Designing a minibinder against a DNA repair methyltransferase

How does a small helical protein grip a surface where charged, polar and nonpolar groups lie side by side, and where water competes for every hydrogen bond? That is the challenge of this site on methylated-DNA--protein-cysteine methyltransferase from an unclassified Bacteriovorax.

Target: MQLTFKSEFGMIKISGCERYIRSVEIVKEDNNIDEKNLPEHFFKAQTQLREFFSGARKEFDLPLKPEGTEFQLAVWNEMLKIPYGETVSYGEIGQRIQRPKAYQAIGSACGKNPIPFIIPCHRVVAANGIGGFSLGLQSKKNLLNLESCSN

Starting binder, 67 residues: GEEEYEREHKRLENELEELKVQYFEAEGDKEKRKELKAKIKAVWKKLVPVMKKLGEDPNELRPYYEL

The predicted pose of the binder on its target:
Amino acid sequence: MQLTFKSEFGMIKISGCERYIRSVEIVKEDNNIDEKNLPEHFFKAQTQLREFFSGARKEFDLPLKPEGTEFQLAVWNEMLKIPYGETVSYGEIGQRIQRPKAYQAIGSACGKNPIPFIIPCHRVVAANGIGGFSLGLQSKKNLLNLESCSN
Amino acid sequence: GEEEYEREHKRLENELEELKVQYFEAEGDKEKRKELKAKIKAVWKKLVPVMKKLGEDPNELRPYYEL
């Protein structure tokens, strides 16, 4: 099941099942296949993402079930706890999951985040700078600026 | 069936990820890192045929697990 819509980051593709949102992707082309009778959480996700991009929404209320390794899920769950307008370091995530020396592996897990924006990997930074971002550094800067100005 | 390969794929990916995490945690311990590298290679060799059975390209994931 999937829903696509246009945004300032490109075409957003929301994917999931009858009960959960599983991924959000940026696609370059409108390969839009209008699926009929989508569950309500797909339209909630679209609405909430649009509100987030406009600066009107600071928190998401969606049924999420990302798939990944046990380590990845632990990292993504800690990212979900980072408040709007705040950042944490890779090392800080490591301490929270009781893997304090695993910051390189945490960076890799952040890059494999299947639900960007909603699972806020843009809020995870390097100790001495912005760090990486799977959607590109300009998008990360734009998101961090949005959250700082709207706070 | 395909369900069996999907379960094995998940099991091997979890094992591989944990070994990779342990490798980074073992910074400064050359003997431990050498042992972990050998284990990662062994698990990767098991994962490749499972990925191929599921229609996946192992070379897309190789950089993620290659140390």

None of these binders has been made or assayed, so structures and outcomes alike are predictions. At the start, the binder's first helix runs across target Thr69 to Phe71 and the region from Arg99 to Ala105, while its third helix touches target Lys112. Every mutation is made in the binder, on the running best, initially the starting design.

1. Problem: What happens on changing glutamate 18, in the first helix, to leucine? Solution: Predicted affinity falls sharply. Glu18 forms a salt bridge with target Arg99, which uncharged leucine cannot do. That loss may be why no reliable binding arrangement emerges.

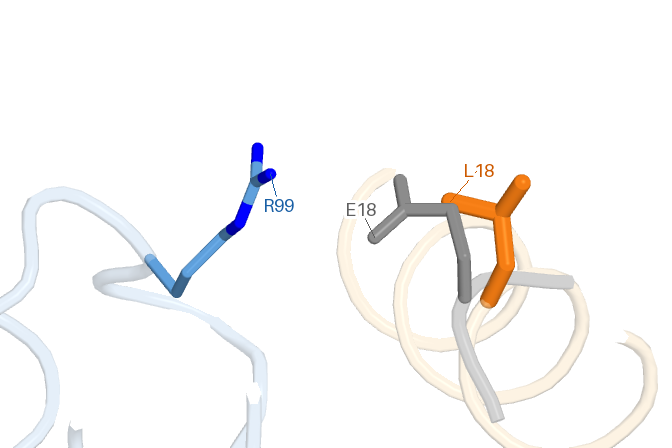
Glutamate 18 to leucine beside target Arg99, with the old side chain gray, the new one orange and target residues blue. Throughout, dashed lines are the polar contacts of just the one model drawn; the text goes by what most predictions agree on, which may be fewer bonds.

2. Problem: How does a candidate combining asparagine 14 to leucine, glutamate 18 to asparagine and tyrosine 64 to leucine fare? Solution: Its predicted affinity is far lower. Binder Asn14 rests against target Thr69 and Glu70, hydrogen bonding to the latter's backbone, and binder Tyr64 leans on target Lys112. The new residues can supply neither that bond nor the Arg99 salt bridge from position 18, but the blame cannot be apportioned.

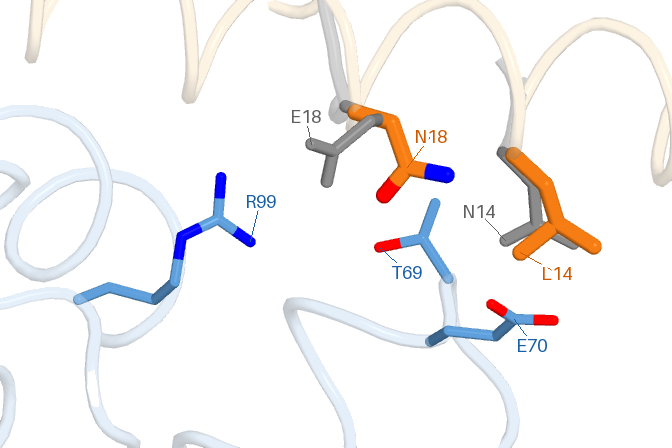
Overlay of asparagine 14 to leucine and glutamate 18 to asparagine, near target Thr69, Glu70 and Arg99.

3. Problem: What about asparagine 14 to threonine alone? Solution: This is predicted to weaken binding greatly. Threonine is polar but shorter, so it may miss the backbone of target Glu70.

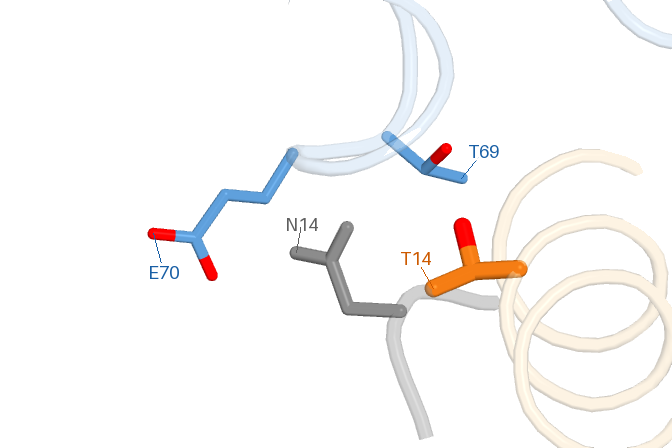
Asparagine 14 to threonine beside target Thr69 and Glu70.

4. Problem: What follows from lysine 20 to tyrosine, in the first helix? Solution: Predicted affinity falls steeply. Lys20 only grazes target Ser108, and the candidate's placement is uncertain, so the contacts leave this unexplained.

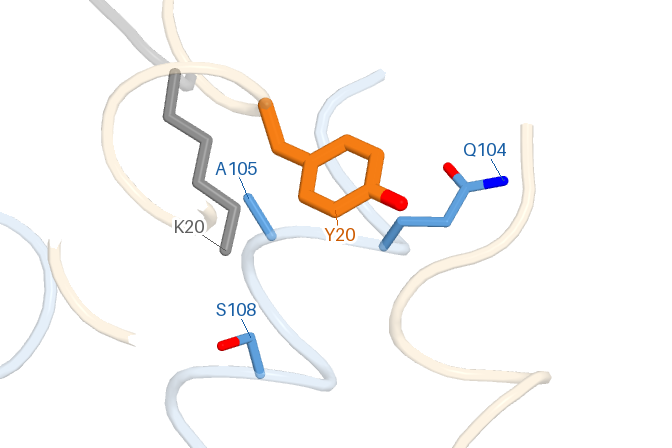
Lysine 20 to tyrosine near target Gln104, Ala105 and Ser108.

5. Problem: How does the site respond to valine 21 to isoleucine? Solution: The mutation is predicted to be very harmful. Val21 nestles against target Phe71 and Ala105. Isoleucine is also nonpolar and branched, which suggests that its extra carbon lacks room.

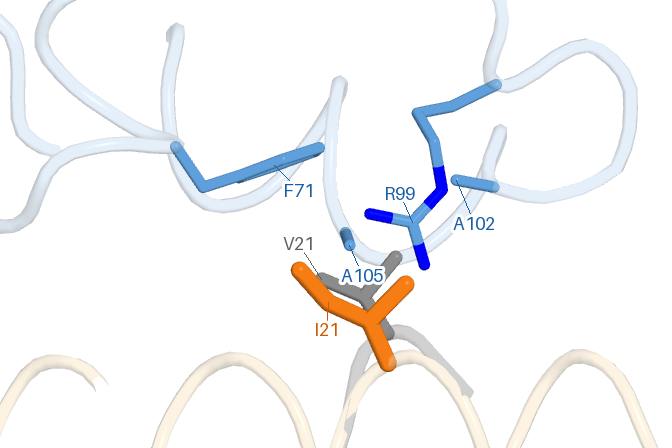
Valine 21 to isoleucine among target Phe71, Arg99, Ala102 and Ala105.

6. Problem: What does glutamate 25 to lysine do? Solution: Predicted affinity is much lower. Late in the first helix, Glu25 forms a salt bridge with target Arg99 and lies against target Lys101 and Ala102. A lysine here probably meets repulsion from the positive charges.

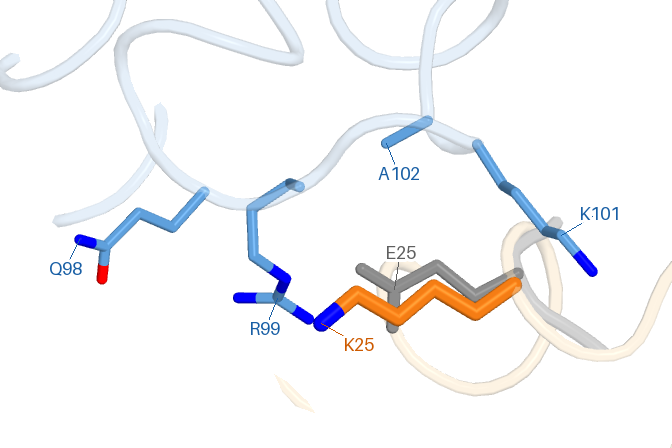
Overlay of glutamate 25 to lysine near target Arg99, Lys101 and Ala102.

7. Problem: And glutamate 25 to proline? Solution: It is predicted to weaken binding severely. Proline offers no charge to target Arg99 and, lacking a backbone NH, may also distort the binder's helix.

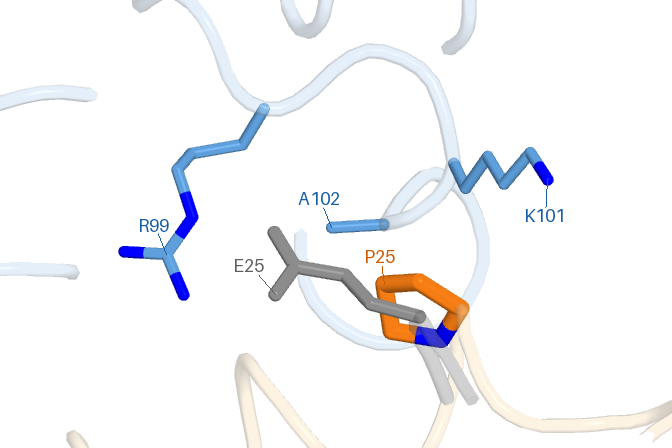
Overlay of glutamate 25 to proline near target Arg99, Lys101 and Ala102.

8. Problem: What comes of lysine 46 to glutamate, in the second helix? Solution: Predicted affinity is about unchanged. Neither residue keeps in contact with the target, which likely explains the indifference. The mutation is not carried forward.

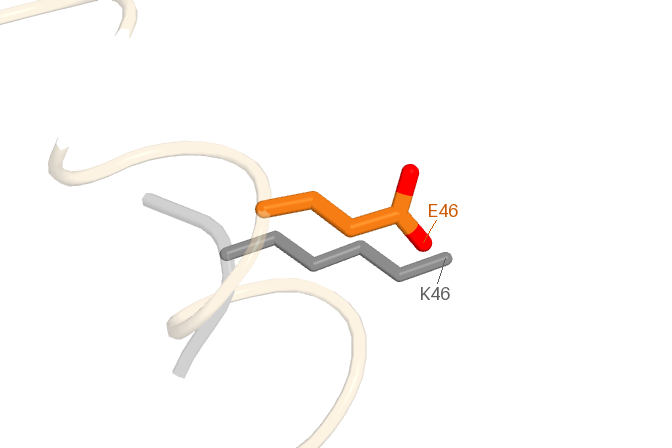
Lysine 46 to glutamate, with no target residue close enough to draw.

9. Problem: How does glutamate 25 to aspartate compare? Solution: Predicted affinity falls a long way. The charge is the same but the side chain is one carbon shorter, so reaching target Arg99 appears to matter as well as being negative.

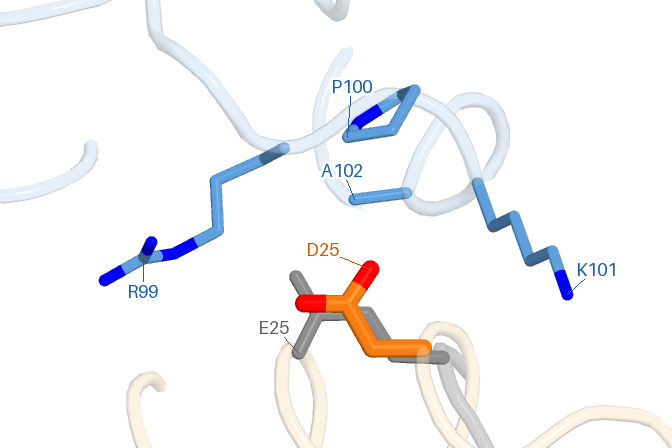
Glutamate 25 to aspartate beside target Arg99 through Ala102.

10. Problem: What results from glutamate 17 to glutamine, phenylalanine 24 to aspartate and glutamate 27 to arginine together? Solution: Predicted affinity rises, and this candidate becomes the running best. Gln17 still lies against target Thr69 and Phe71 and adds a hydrogen bond to Thr69. Where Phe24 rested on target Gln104 and Ala105, Asp24 touches target Ala102 and Gln104 and hydrogen bonds to the backbone of Tyr103, Gln104 and Ala105. These begin a target helix, whose exposed NH groups should suit a carboxylate. In the binder's loop, Glu27 only brushed target Tyr103, and Arg27 has no lasting contact. This candidate alone cannot divide the credit.

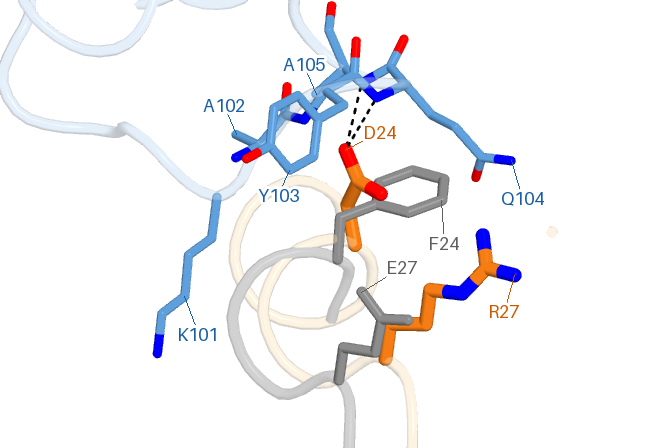
Phenylalanine 24 to aspartate and glutamate 27 to arginine, with target Lys101 through Ala105.

11. Problem: Suppose we change aspartate 24 to phenylalanine, its original identity? Solution: Predicted affinity is far lower. The ring cannot replace the hydrogen bonds to the target backbone. Because binder Gln17 and Arg27 remain, this isolates Asp24 as important to the running best.

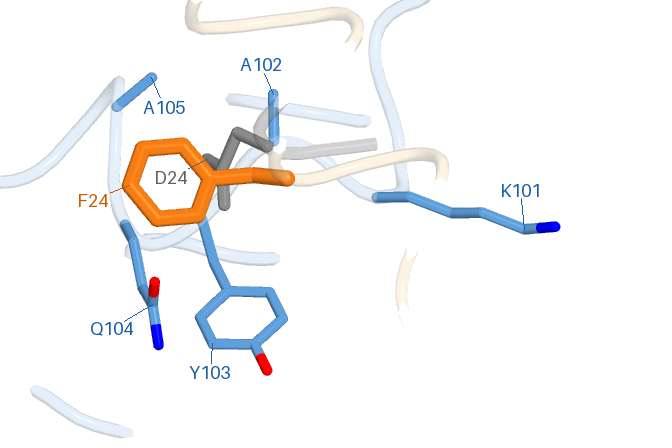
Aspartate 24 to phenylalanine beside target Lys101 through Ala105.

12. Problem: What is the effect of valine 21 to glutamate? Solution: It is predicted to be strongly harmful. Val21 sits against target Phe71, where a longer, charged side chain probably fits poorly and pays to shed its water.

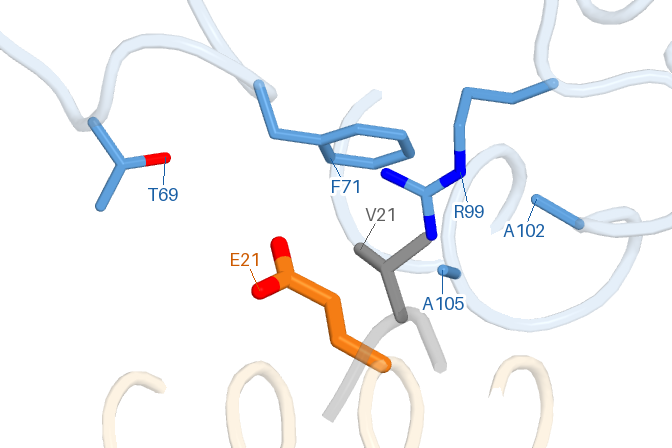
Valine 21 to glutamate near target Thr69, Phe71, Arg99 and Ala105.

13. Problem: Where do glutamate 18 to alanine, valine 21 to leucine and glutamate 25 to aspartate lead? Solution: Together they are predicted to weaken binding greatly. The acids paired with target Arg99 are removed or shortened, and the residue against target Phe71 grows. Any of these could contribute, and Asp25 was already unfavorable alone in the starting design.

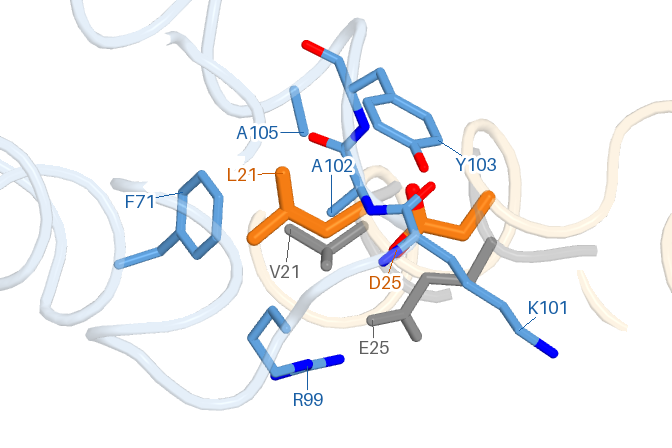
Overlay of valine 21 to leucine and glutamate 25 to aspartate, near target Phe71, Arg99 and Lys101.

14. Problem: How does asparagine 14 to histidine fare? Solution: Predicted affinity falls sharply. Histidine can hydrogen bond, but its ring may not reproduce asparagine's fit against target Thr69 and the Glu70 backbone. As with threonine, polarity alone seems insufficient.

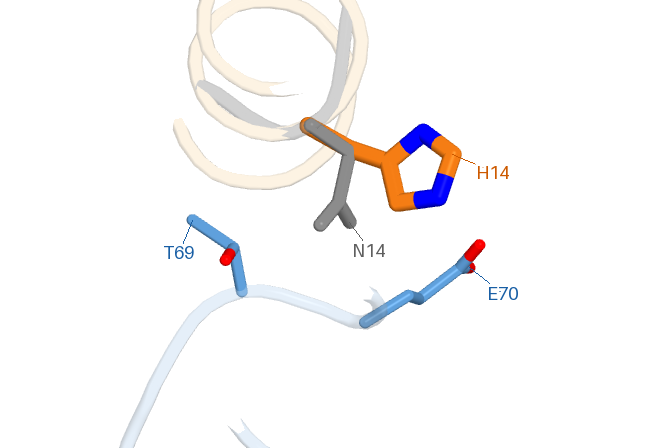
Overlay of asparagine 14 to histidine beside target Thr69 and Glu70.

15. Problem: What happens with glutamine 22 to lysine, aspartate 24 to glutamate and glutamate 25 to proline? Solution: Predicted affinity is much lower. Gln22 only skims target Arg99, but lysine could bring a like charge near it. Glu24 may overshoot the target backbone, and Pro25 cannot form the salt bridge. With no dependable model of this complex, these remain possibilities.

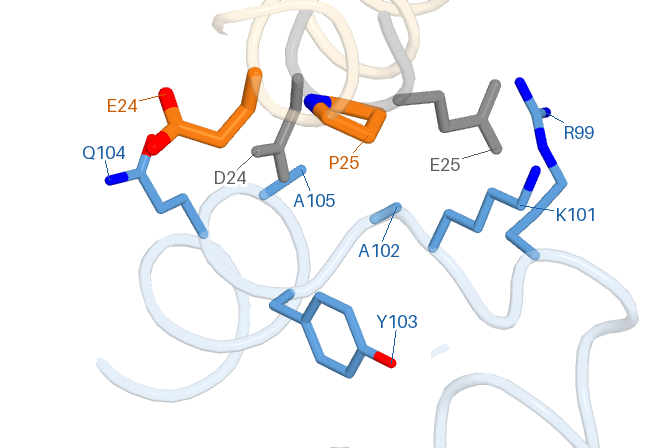
Overlay of aspartate 24 to glutamate and glutamate 25 to proline, near target Arg99 and Lys101 through Ala105.

16. Problem: What about glutamine 17 to methionine? Solution: The mutation is predicted to be very harmful. Methionine stays against target Thr69 and Phe71 and also touches Gln72, but loses the hydrogen bond to Thr69. The added contact apparently cannot compensate.

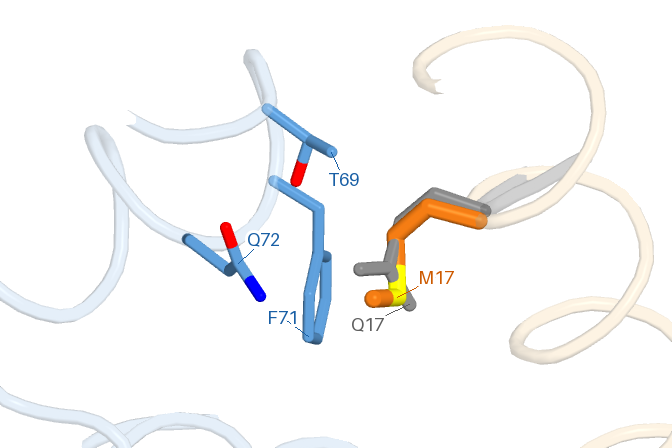
Glutamine 17 to methionine beside target Thr69, Phe71 and Gln72.

17. Problem: What does glutamate 60 to lysine, in the third helix, do? Solution: It is predicted to strengthen binding, and joins the running best. Neither residue holds a target contact, so the effect seems indirect. Binder Glu13 now meets target Thr69, and binder Gln17 and Tyr65 hydrogen bond to target Gln72, while binder Asp24 loses its bond to the backbone of target Tyr103.

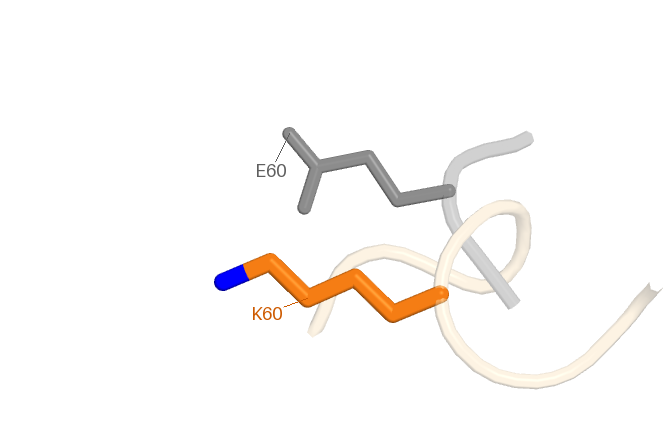
Overlay of glutamate 60 to lysine, with no target residue close enough to draw.

18. Problem: How does proline 63 to aspartate, in the same helix, turn out? Solution: Predicted affinity is higher, and the mutation is kept. Position 63 has no stable target contact either way, but neighboring Tyr64 gains hydrogen bonds to target Gln72 and the backbone of target Ser108 and Ala109. Binder Gln17 and Tyr65 give up theirs to Gln72. Replacing proline may let the helix present Tyr64 differently.

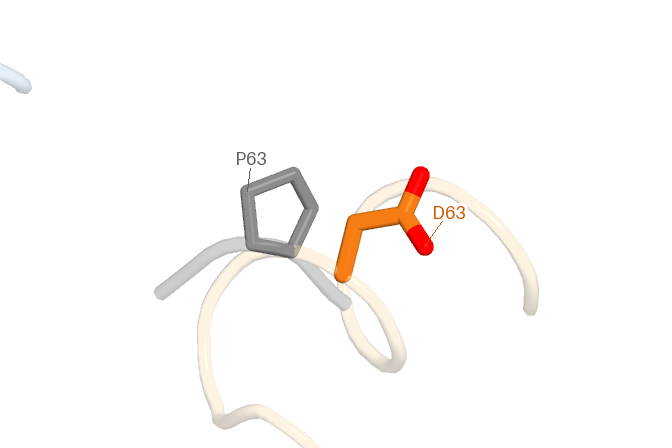
Proline 63 to aspartate, with no target residue close enough to draw.

The best design overall is candidate 18, with predicted affinity far above the start. It carries glutamate 17 to glutamine, phenylalanine 24 to aspartate, glutamate 27 to arginine, glutamate 60 to lysine and proline 63 to aspartate. In its confidently modelled interface, binder Asp24 again bonds to the backbone of target Tyr103, and binder Glu66 hydrogen bonds to target Gln104.

Final binder: GEEEYEREHKRLENELQELKVQYDEARGDKEKRKELKAKIKAVWKKLVPVMKKLGEDPNKLRDYYEL

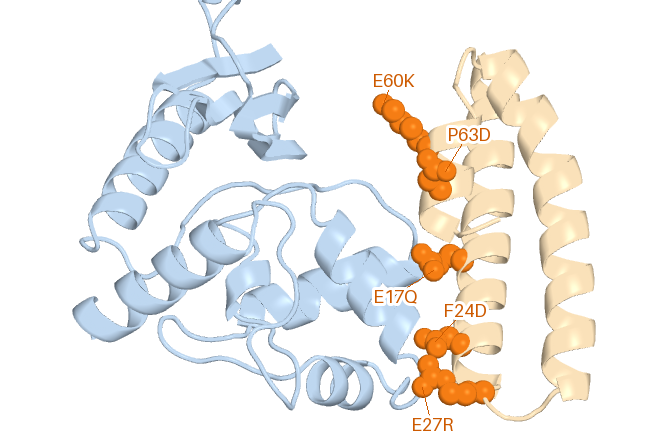
The whole final complex, with the target pale blue, the binder pale orange and side chains that differ from the start as orange spheres.

What, then, does this target want? The predictions favor a closely fitted first helix. It offers asparagine at 14 for the backbone of target Glu70, glutamine at 17 for target Thr69, and a compact valine at 21 against target Phe71. Glutamates at 18 and 25 pair with target Arg99, and aspartate at 24 caps the target helix beginning at Tyr103. In the third helix, they favor lysine at 60 and aspartate at 63, apparently acting indirectly, with Tyr64 bonding to target Gln72 and the backbone of Ser108 and Ala109.

The predictions argue against removing the charge at 18, shortening or reversing the acid at 25, and putting proline there. They also disfavor enlarging position 21, placing tyrosine at 20, and trading the hydrogen bonds at 17 or 24 for nonpolar bulk.